Target, a coil containing protein from unclassified Zobellviridae: MNQRQLKKLLGRLESGYLDAMIERHTKAGSKPSTIAKFTDQRTKAEEYKNQLADDASHKAHLDSTRPVRLKAAATKMRNTMANQERPRKKDLNE

Starting antibody Fv: VH: EVQLQQSGAELVKPGASVKLSCTASGFPSNKFTLHWVKQRPEQGLEWIGRIFSPSGRTKYDPKFQGKATITADTSSNAAYLQLSSLTSEDTAVYFCARLLIALDYWGQGTLVTVSS VL: DIVLTQSPASLAVSLGQRATISCRASESVSSSFFNYLHWYQQKPGQPPKLLIYRASKLASGIPTRFSGSGSRTDFTLTINPVEADDVATYYCQQNDGKIWAFGGGTKLEIK

Predicted structure:
Amino acid sequence: MNQRQLKKLLGRLESGYLDAMIERHTKAGSKPSTIAKFTDQRTKAEEYKNQLADDASHKAHLDSTRPVRLKAAATKMRNTMANQERPRKKDLNE
Amino acid sequence: EVQLQQSGAELVKPGASVKLSCTASGFPSNKFTLHWVKQRPEQGLEWIGRIFSPSGRTKYDPKFQGKATITADTSSNAAYLQLSSLTSEDTAVYFCARLLIALDYWGQGTLVTVSS
Amino acid sequence: DIVLTQSPASLAVSLGQRATISCRASESVSSSFFNYLHWYQQKPGQPPKLLIYRASKLASGIPTRFSGSGSRTDFTLTINPVEADDVATYYCQQNDGKIWAFGGGTKLEIK
């Protein structure tokens, strides 16, 4: 799965879409294969989210050990971490 | 029927290591995240960490970094918890659980007793 | 890391009465759509059993005398009426943070 596809899955995780679909299909008694489709997407999105958080932590450590760094690194990193930790409101369509 | 079958009780000496197993049936473990939880005698529940199968990536509570290693094997539909450098503080029941929305299904637990 | 504090640590309630258990989070565990706070029941010698997910949703097979409420940092589990089968320890749990956490537990006994 490429990075663009992973970013799309992360958006679905953060908006609550995947959790809403899992709940809907579980309550409806849908086939296990249907539920597994969404739990698989959720697993991959969660893994990507954790990878981004790990990369941000590693970058912050490197920045703290080298005094001259990219101009907006700390601001960009703060913004990226904040966006990754909050669900979006996209699941209103659910 | 969904099941998480855990390996049997362990009696081990301080300083040793132990590897606990959790085998899933009734669902593909690589489509869910599996979690490990510790419960010391007459104590509460402590989250140890989780694994994203089949990638094998893990996340741990910092308290268990260096103590716990979680692995998975998709071909056996199982996850494992290895505990190293055992001390009396590691005497506990260890549960595995799957995530649906919350931890909706739990294994029966494995008692690990660390005794000299 | 988000810490959960349960109160009381133990309580004794008469059969037929209401039991109320509190869980407080050190940071919000809520989004615009969901509360990432769950409740489990554990009887001696058994694994935990999911009671309530997303603060207020009843898990499959759980009686309606169990209910949950709250948002952000303050959550409540209510058992009404309390029955003999409810003697157990109850835990809240959050899965909003990078590191998941359980509350310290609340033992419920029949008075």

The site is mostly helical and rich in acidic residues. At the start, the heavy chain meets target I22 and a stretch from A36 to D54, while the light chain reaches target G16, D19, E23 and A53. Numbering is sequential along each chain, and the parent sequence is always the best design so far. The structures and binding effects described here, however plausible, are computed rather than measured.

Hypothetically, would heavy-chain T33F make this antibody worse at binding the target or better?

Result: Worse, by prediction. This CDR-H1 threonine only grazes target T43, and the phenylalanine design has no reliable pose, so contacts do not explain the loss. The starting design remains the parent sequence.

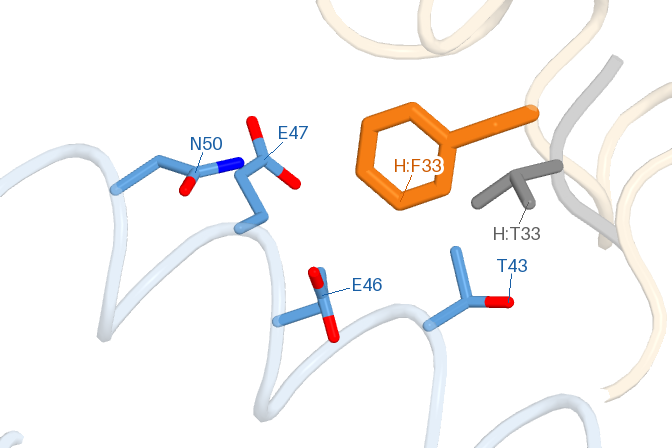
Heavy-chain T33F beside target T43, E46, E47 and N50, with the old side chain gray, the new one orange and target residues blue. Throughout, dashed lines are the polar contacts of just the one model drawn; the text goes by what most predictions agree on, which may be fewer bonds.

Does light-chain K98Q tend to improve or spoil binding?

Result: It tends to improve predicted binding. The CDR-L3 lysine rests against target A53, while glutamine reaches both A53 and N50. A neutral amide may suit the neighboring asparagine better than a charge does. Heavy-chain I101 also gains contact with target E23, and K98Q is carried forward.

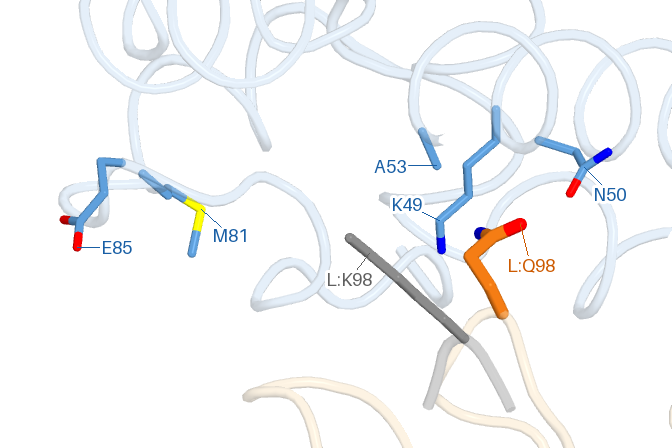
Light-chain K98Q near target K49, N50 and A53.

If the parent sequence acquires heavy-chain F52G + S53R and light-chain D96P, which direction would binding move?

Result: Sharply downward, in the prediction. Glycine removes the CDR-H2 ring lying against target E46, E47 and N50, and proline removes a CDR-L3 salt bridge to target R88. Arginine adds bulk where serine has no lasting contact. The design cannot be placed with confidence, and no single substitution can be blamed. None is kept.

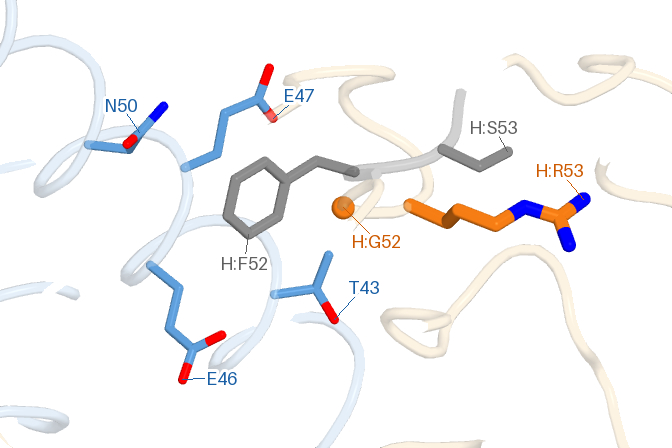
Heavy-chain F52G + S53R laid onto the parent pose, near target T43, E46, E47 and N50.

Does heavy-chain F52R + I101F with light-chain D96H reduce affinity for the target?

Result: Yes, predicted affinity falls steeply. The heavy-chain F52 ring and the light-chain salt bridge to target R88 are again given up, while a larger side chain replaces the CDR-H3 isoleucine against target D19 and E23. Lost packing or crowding could contribute, but no dependable pose shows which. The parent sequence stands.

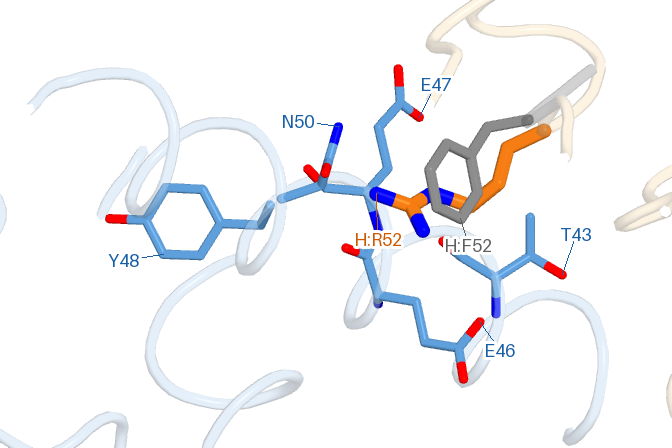
Heavy-chain F52R laid onto the parent pose, near target T43, E46, E47 and N50.

Relative to the parent sequence, is the design with heavy-chain F52N + L100F and light-chain S32I a tighter or a looser binder?

Result: Much looser, as modelled, with no settled pose, so it is dropped. Asparagine replaces the broad CDR-H2 ring, phenylalanine enlarges a CDR-H3 residue resting on target I22, and isoleucine replaces a serine that brushes target K90. These designs lacking heavy-chain F52 all fare badly, which suggests that its ring matters, although none isolates it.

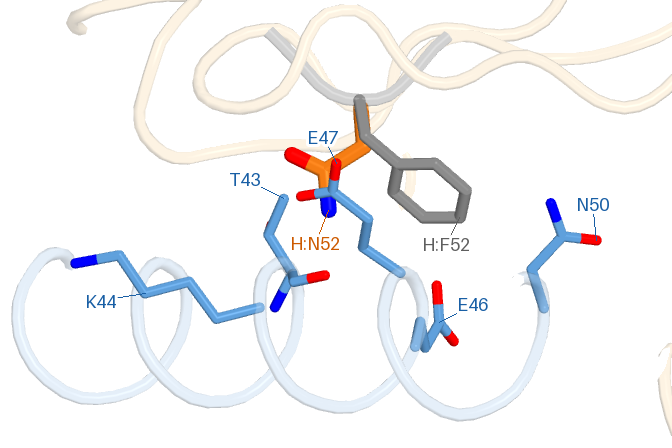
Heavy-chain F52N laid onto the parent pose, near target T43, E46, E47 and N50.

How would heavy-chain T33F + L99K with light-chain S32T change the interaction?

Result: It is predicted to strengthen it. In CDR-H3, a leucine that hardly reaches target R42 becomes a lysine that forms a salt bridge with target E46, despite the like charge of R42 nearby. Heavy-chain F33 now lies across target T43, E46 and E47, while light-chain T32 has no steady contact.

The pose shifts as well. Heavy-chain K31 loses its contact with target A36 and its backbone hydrogen bonds to T39 and D40. In exchange, heavy-chain S29 hydrogen-bonds to target D40, and heavy-chain L100 and I101 meet target T39 and R42, respectively. Since T33F alone is unfavorable, the ring may need the accompanying changes to fit. All three substitutions are carried forward.

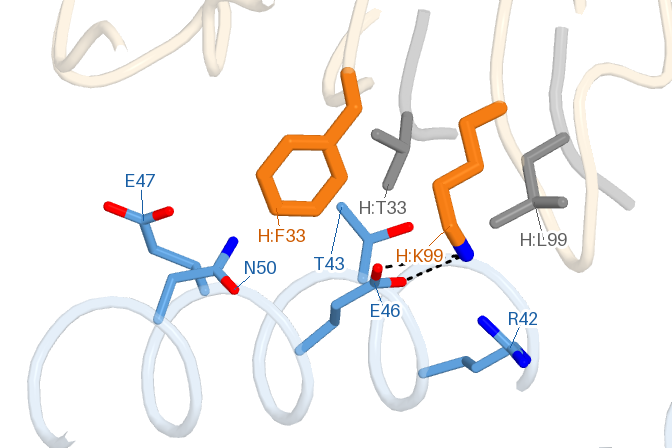
Heavy-chain T33F + L99K near target R42, T43, E46 and E47.

Would light-chain Q98F make the antibody worse at binding or better?

Result: Far worse, by prediction. The glutamine now hydrogen-bonds to target N50 and touches A53. Phenylalanine is bulkier and cannot make that bond, which may be why no convincing pose emerges. Glutamine stays.

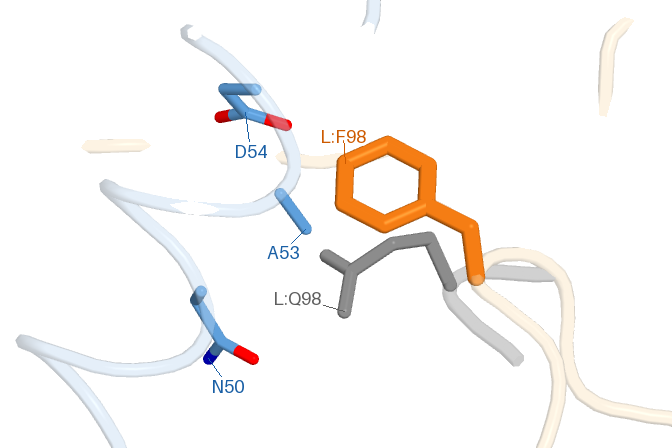
Light-chain Q98F laid onto the parent pose, near target N50, A53 and D54.

Does heavy-chain R50E + R57Q + K99R tend to improve or spoil binding?

Result: It tends to spoil predicted binding badly, leaving the pose uncertain. Heavy-chain R57 forms salt bridges with target E47 and D54, which glutamine cannot retain. R50E turns a residue skimming target N50 negative, near an acidic helix. K99R keeps the charge facing target E46 but changes its shape. Lost positive charge is a plausible cause, though the effects cannot be separated. None is kept.

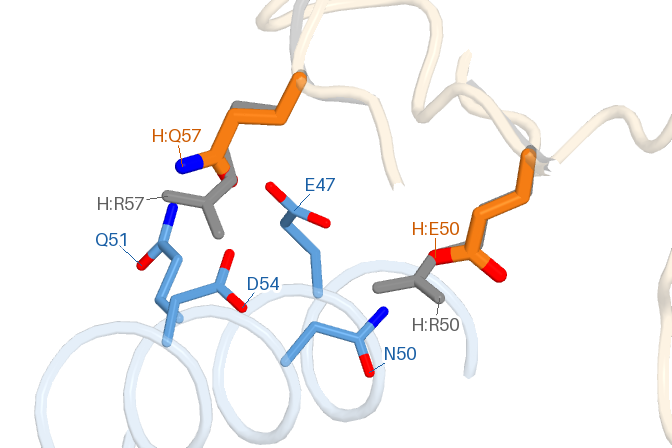
Heavy-chain R50E + R57Q laid onto the parent pose, near target E47, N50, Q51 and D54.

If the parent sequence acquires heavy-chain K59H, which way would binding move?

Result: Far downward, the prediction says, with no trustworthy pose. This CDR-H2 lysine forms a salt bridge with target D54. Histidine is shorter and mostly neutral, so it probably cannot stand in. Lysine stays.

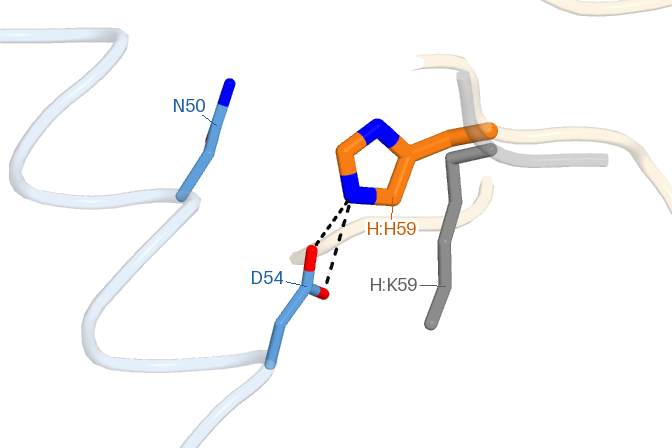
Heavy-chain K59H near target N50 and D54.

Does heavy-chain I101Y reduce affinity?

Result: Yes, computed affinity drops greatly. Isoleucine fits against target D19 and R42, whereas the tyrosine design finds no clear placement. An aromatic ring may be too large here, which would also fit the earlier design containing I101F. Isoleucine is retained.

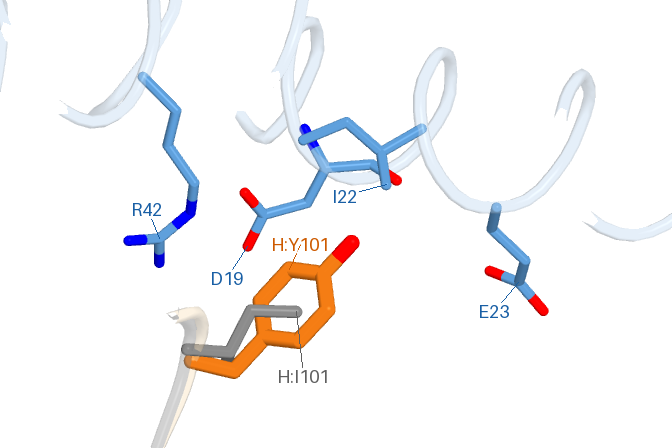
Heavy-chain I101Y laid onto the parent pose, near target D19, I22, E23 and R42.

Is the light-chain R54E design a tighter or a looser binder than the parent sequence?

Result: Much looser, as modelled, and its pose is unresolved. The CDR-L2 arginine lies against target D19 and forms a salt bridge with it, although target R42 is close. Glutamate probably turns that attraction into repulsion, outweighing any benefit near R42. Arginine stays.

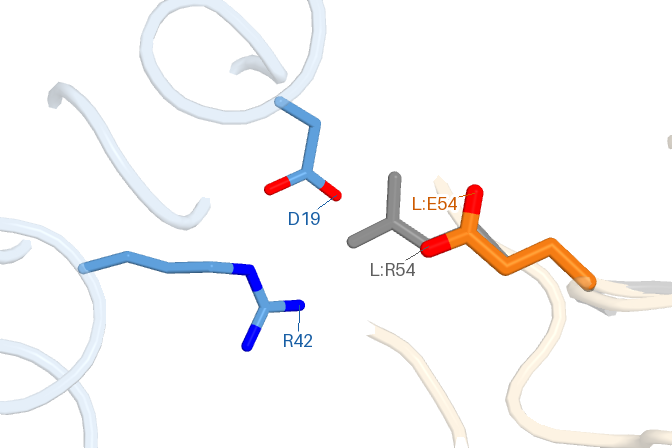
Light-chain R54E laid onto the parent pose, near target D19 and R42.

How would heavy-chain R50I change the interaction?

Result: It is expected to weaken it greatly. Arginine only skims target N50, and isoleucine makes no lasting contact. The pose shifts, bringing heavy-chain K31 against target D40 and heavy-chain F52 against target N50, while light-chain Y53 hydrogen-bonds to target E23. These contacts do not explain the loss. The arginine may supply useful charge or support neighboring loops, and it is retained.

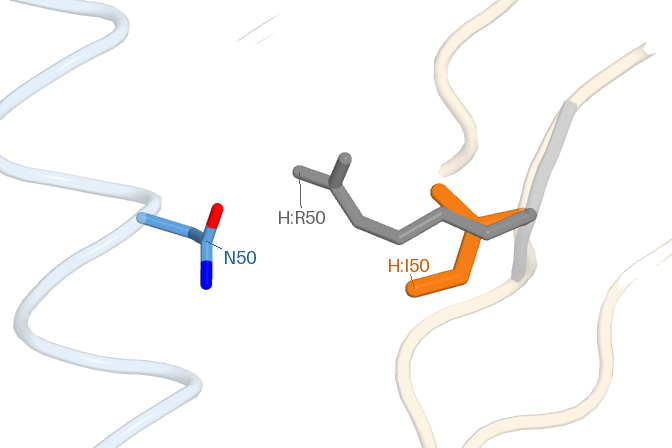
Heavy-chain R50I near target N50.

Hypothetically, would light-chain F34L make binding worse or better?

Result: Far better, by prediction. Both side chains sit against target E14 and G16 from CDR-L1. Elsewhere, heavy-chain R57 gains contact with target N50, and heavy-chain S29 loses its hydrogen bond to target D40. The smaller leucine may nestle more comfortably by the glycine, though the contacts alone do not explain so large a gain. F34L is carried forward.

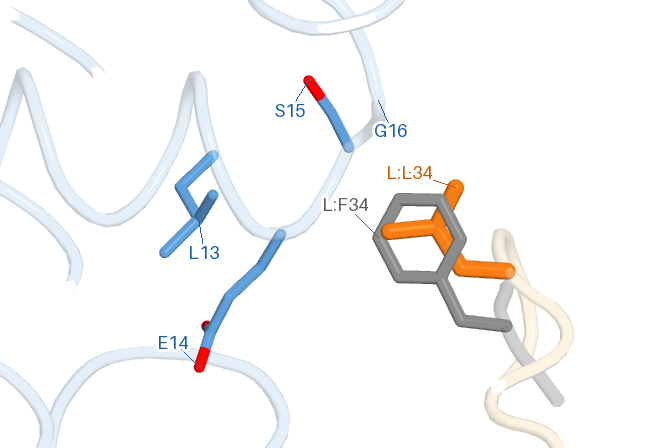
Light-chain F34L near target L13, E14, S15 and G16.

Does light-chain D96G tend to improve or spoil binding?

Result: It seems to do neither in the prediction. In this parent sequence, the aspartate no longer holds target R88, and glycine has no steady partner either. Light-chain Y53 gains packing and a hydrogen bond with target E23, without evident benefit. The substitution is not kept.

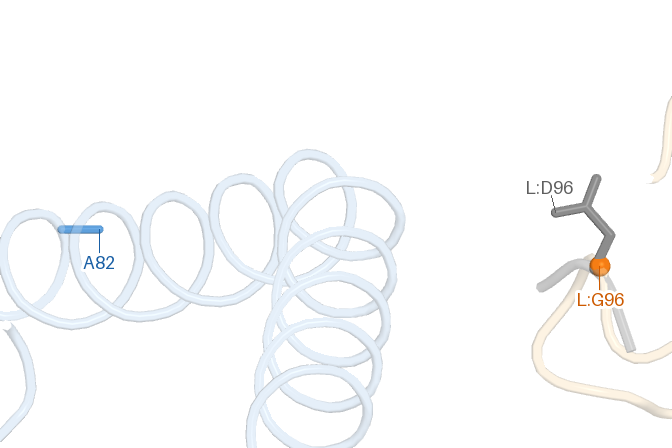
Light-chain D96G shown with target A82.

If the parent sequence acquires heavy-chain F33T, which direction would binding move?

Result: Steeply downward, as computed. Threonine loses the ring's packing across target T43, E46 and E47. Heavy-chain F52 trades target T43 for E46 and N50, heavy-chain R50 leaves target N50, and heavy-chain R57 loses its salt bridge to target E47. This reversal isolates the phenylalanine: unfavorable in the starting design, it is valuable in this setting, perhaps because it also positions its neighbors. It stays.

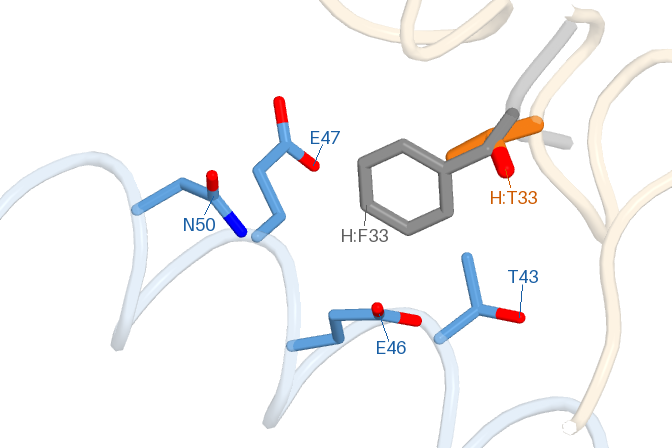
Heavy-chain F33T near target T43, E46, E47 and N50.

Does heavy-chain R57H + K59Y with light-chain S31Y reduce affinity?

Result: Yes, predicted affinity decreases sharply, and no firm pose is found. The heavy-chain substitutions remove the charges paired with target E47 and D54, while light-chain S31 has no regular contact to lose. The missing salt bridges are the likelier cause, consistent with heavy-chain K59H. The parent sequence stands.

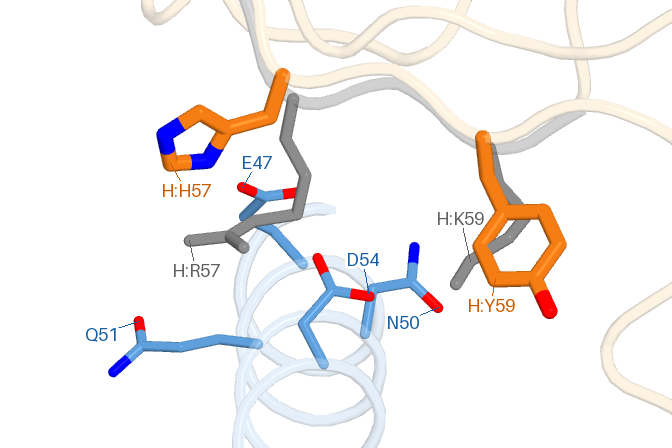
Heavy-chain R57H + K59Y laid onto the parent pose, near target E47, N50, Q51 and D54.

The best design overall carries heavy-chain T33F + L99K and light-chain S32T + F34L + K98Q. It has a confidently modelled interface and is predicted to bind far better than the start.

Final sequence: VH: EVQLQQSGAELVKPGASVKLSCTASGFPSNKFFLHWVKQRPEQGLEWIGRIFSPSGRTKYDPKFQGKATITADTSSNAAYLQLSSLTSEDTAVYFCARKLIALDYWGQGTLVTVSS VL: DIVLTQSPASLAVSLGQRATISCRASESVSSTFLNYLHWYQQKPGQPPKLLIYRASKLASGIPTRFSGSGSRTDFTLTINPVEADDVATYYCQQNDGQIWAFGGGTKLEIK

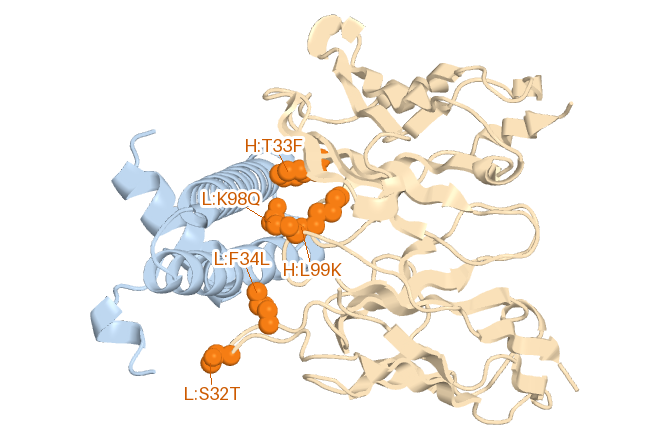
The final complex, with the target pale blue, the antibody pale orange and side chains that differ from the start as orange spheres.

Against this target, the predictions favor long, positive side chains facing the acidic residues. Heavy-chain R57, K59 and K99 engage the target's E46, E47 and D54 patch, while light-chain R54 and K57 pair with target D19 and E23. Heavy-chain R50 is favored too, despite its modest contact.

For packing, they favor phenylalanines at heavy-chain 33 and 52 over target T43 and E47, with F33 helping only in designs that also carry heavy-chain K99 and light-chain T32. They prefer aliphatic residues at heavy-chain 101 and light-chain 34, and a polar amide at light-chain 98 beside target N50. They argue against aromatic rings at those three positions, and against neutralizing or reversing the positive charges in CDR-H2 or reversing that of light-chain R54.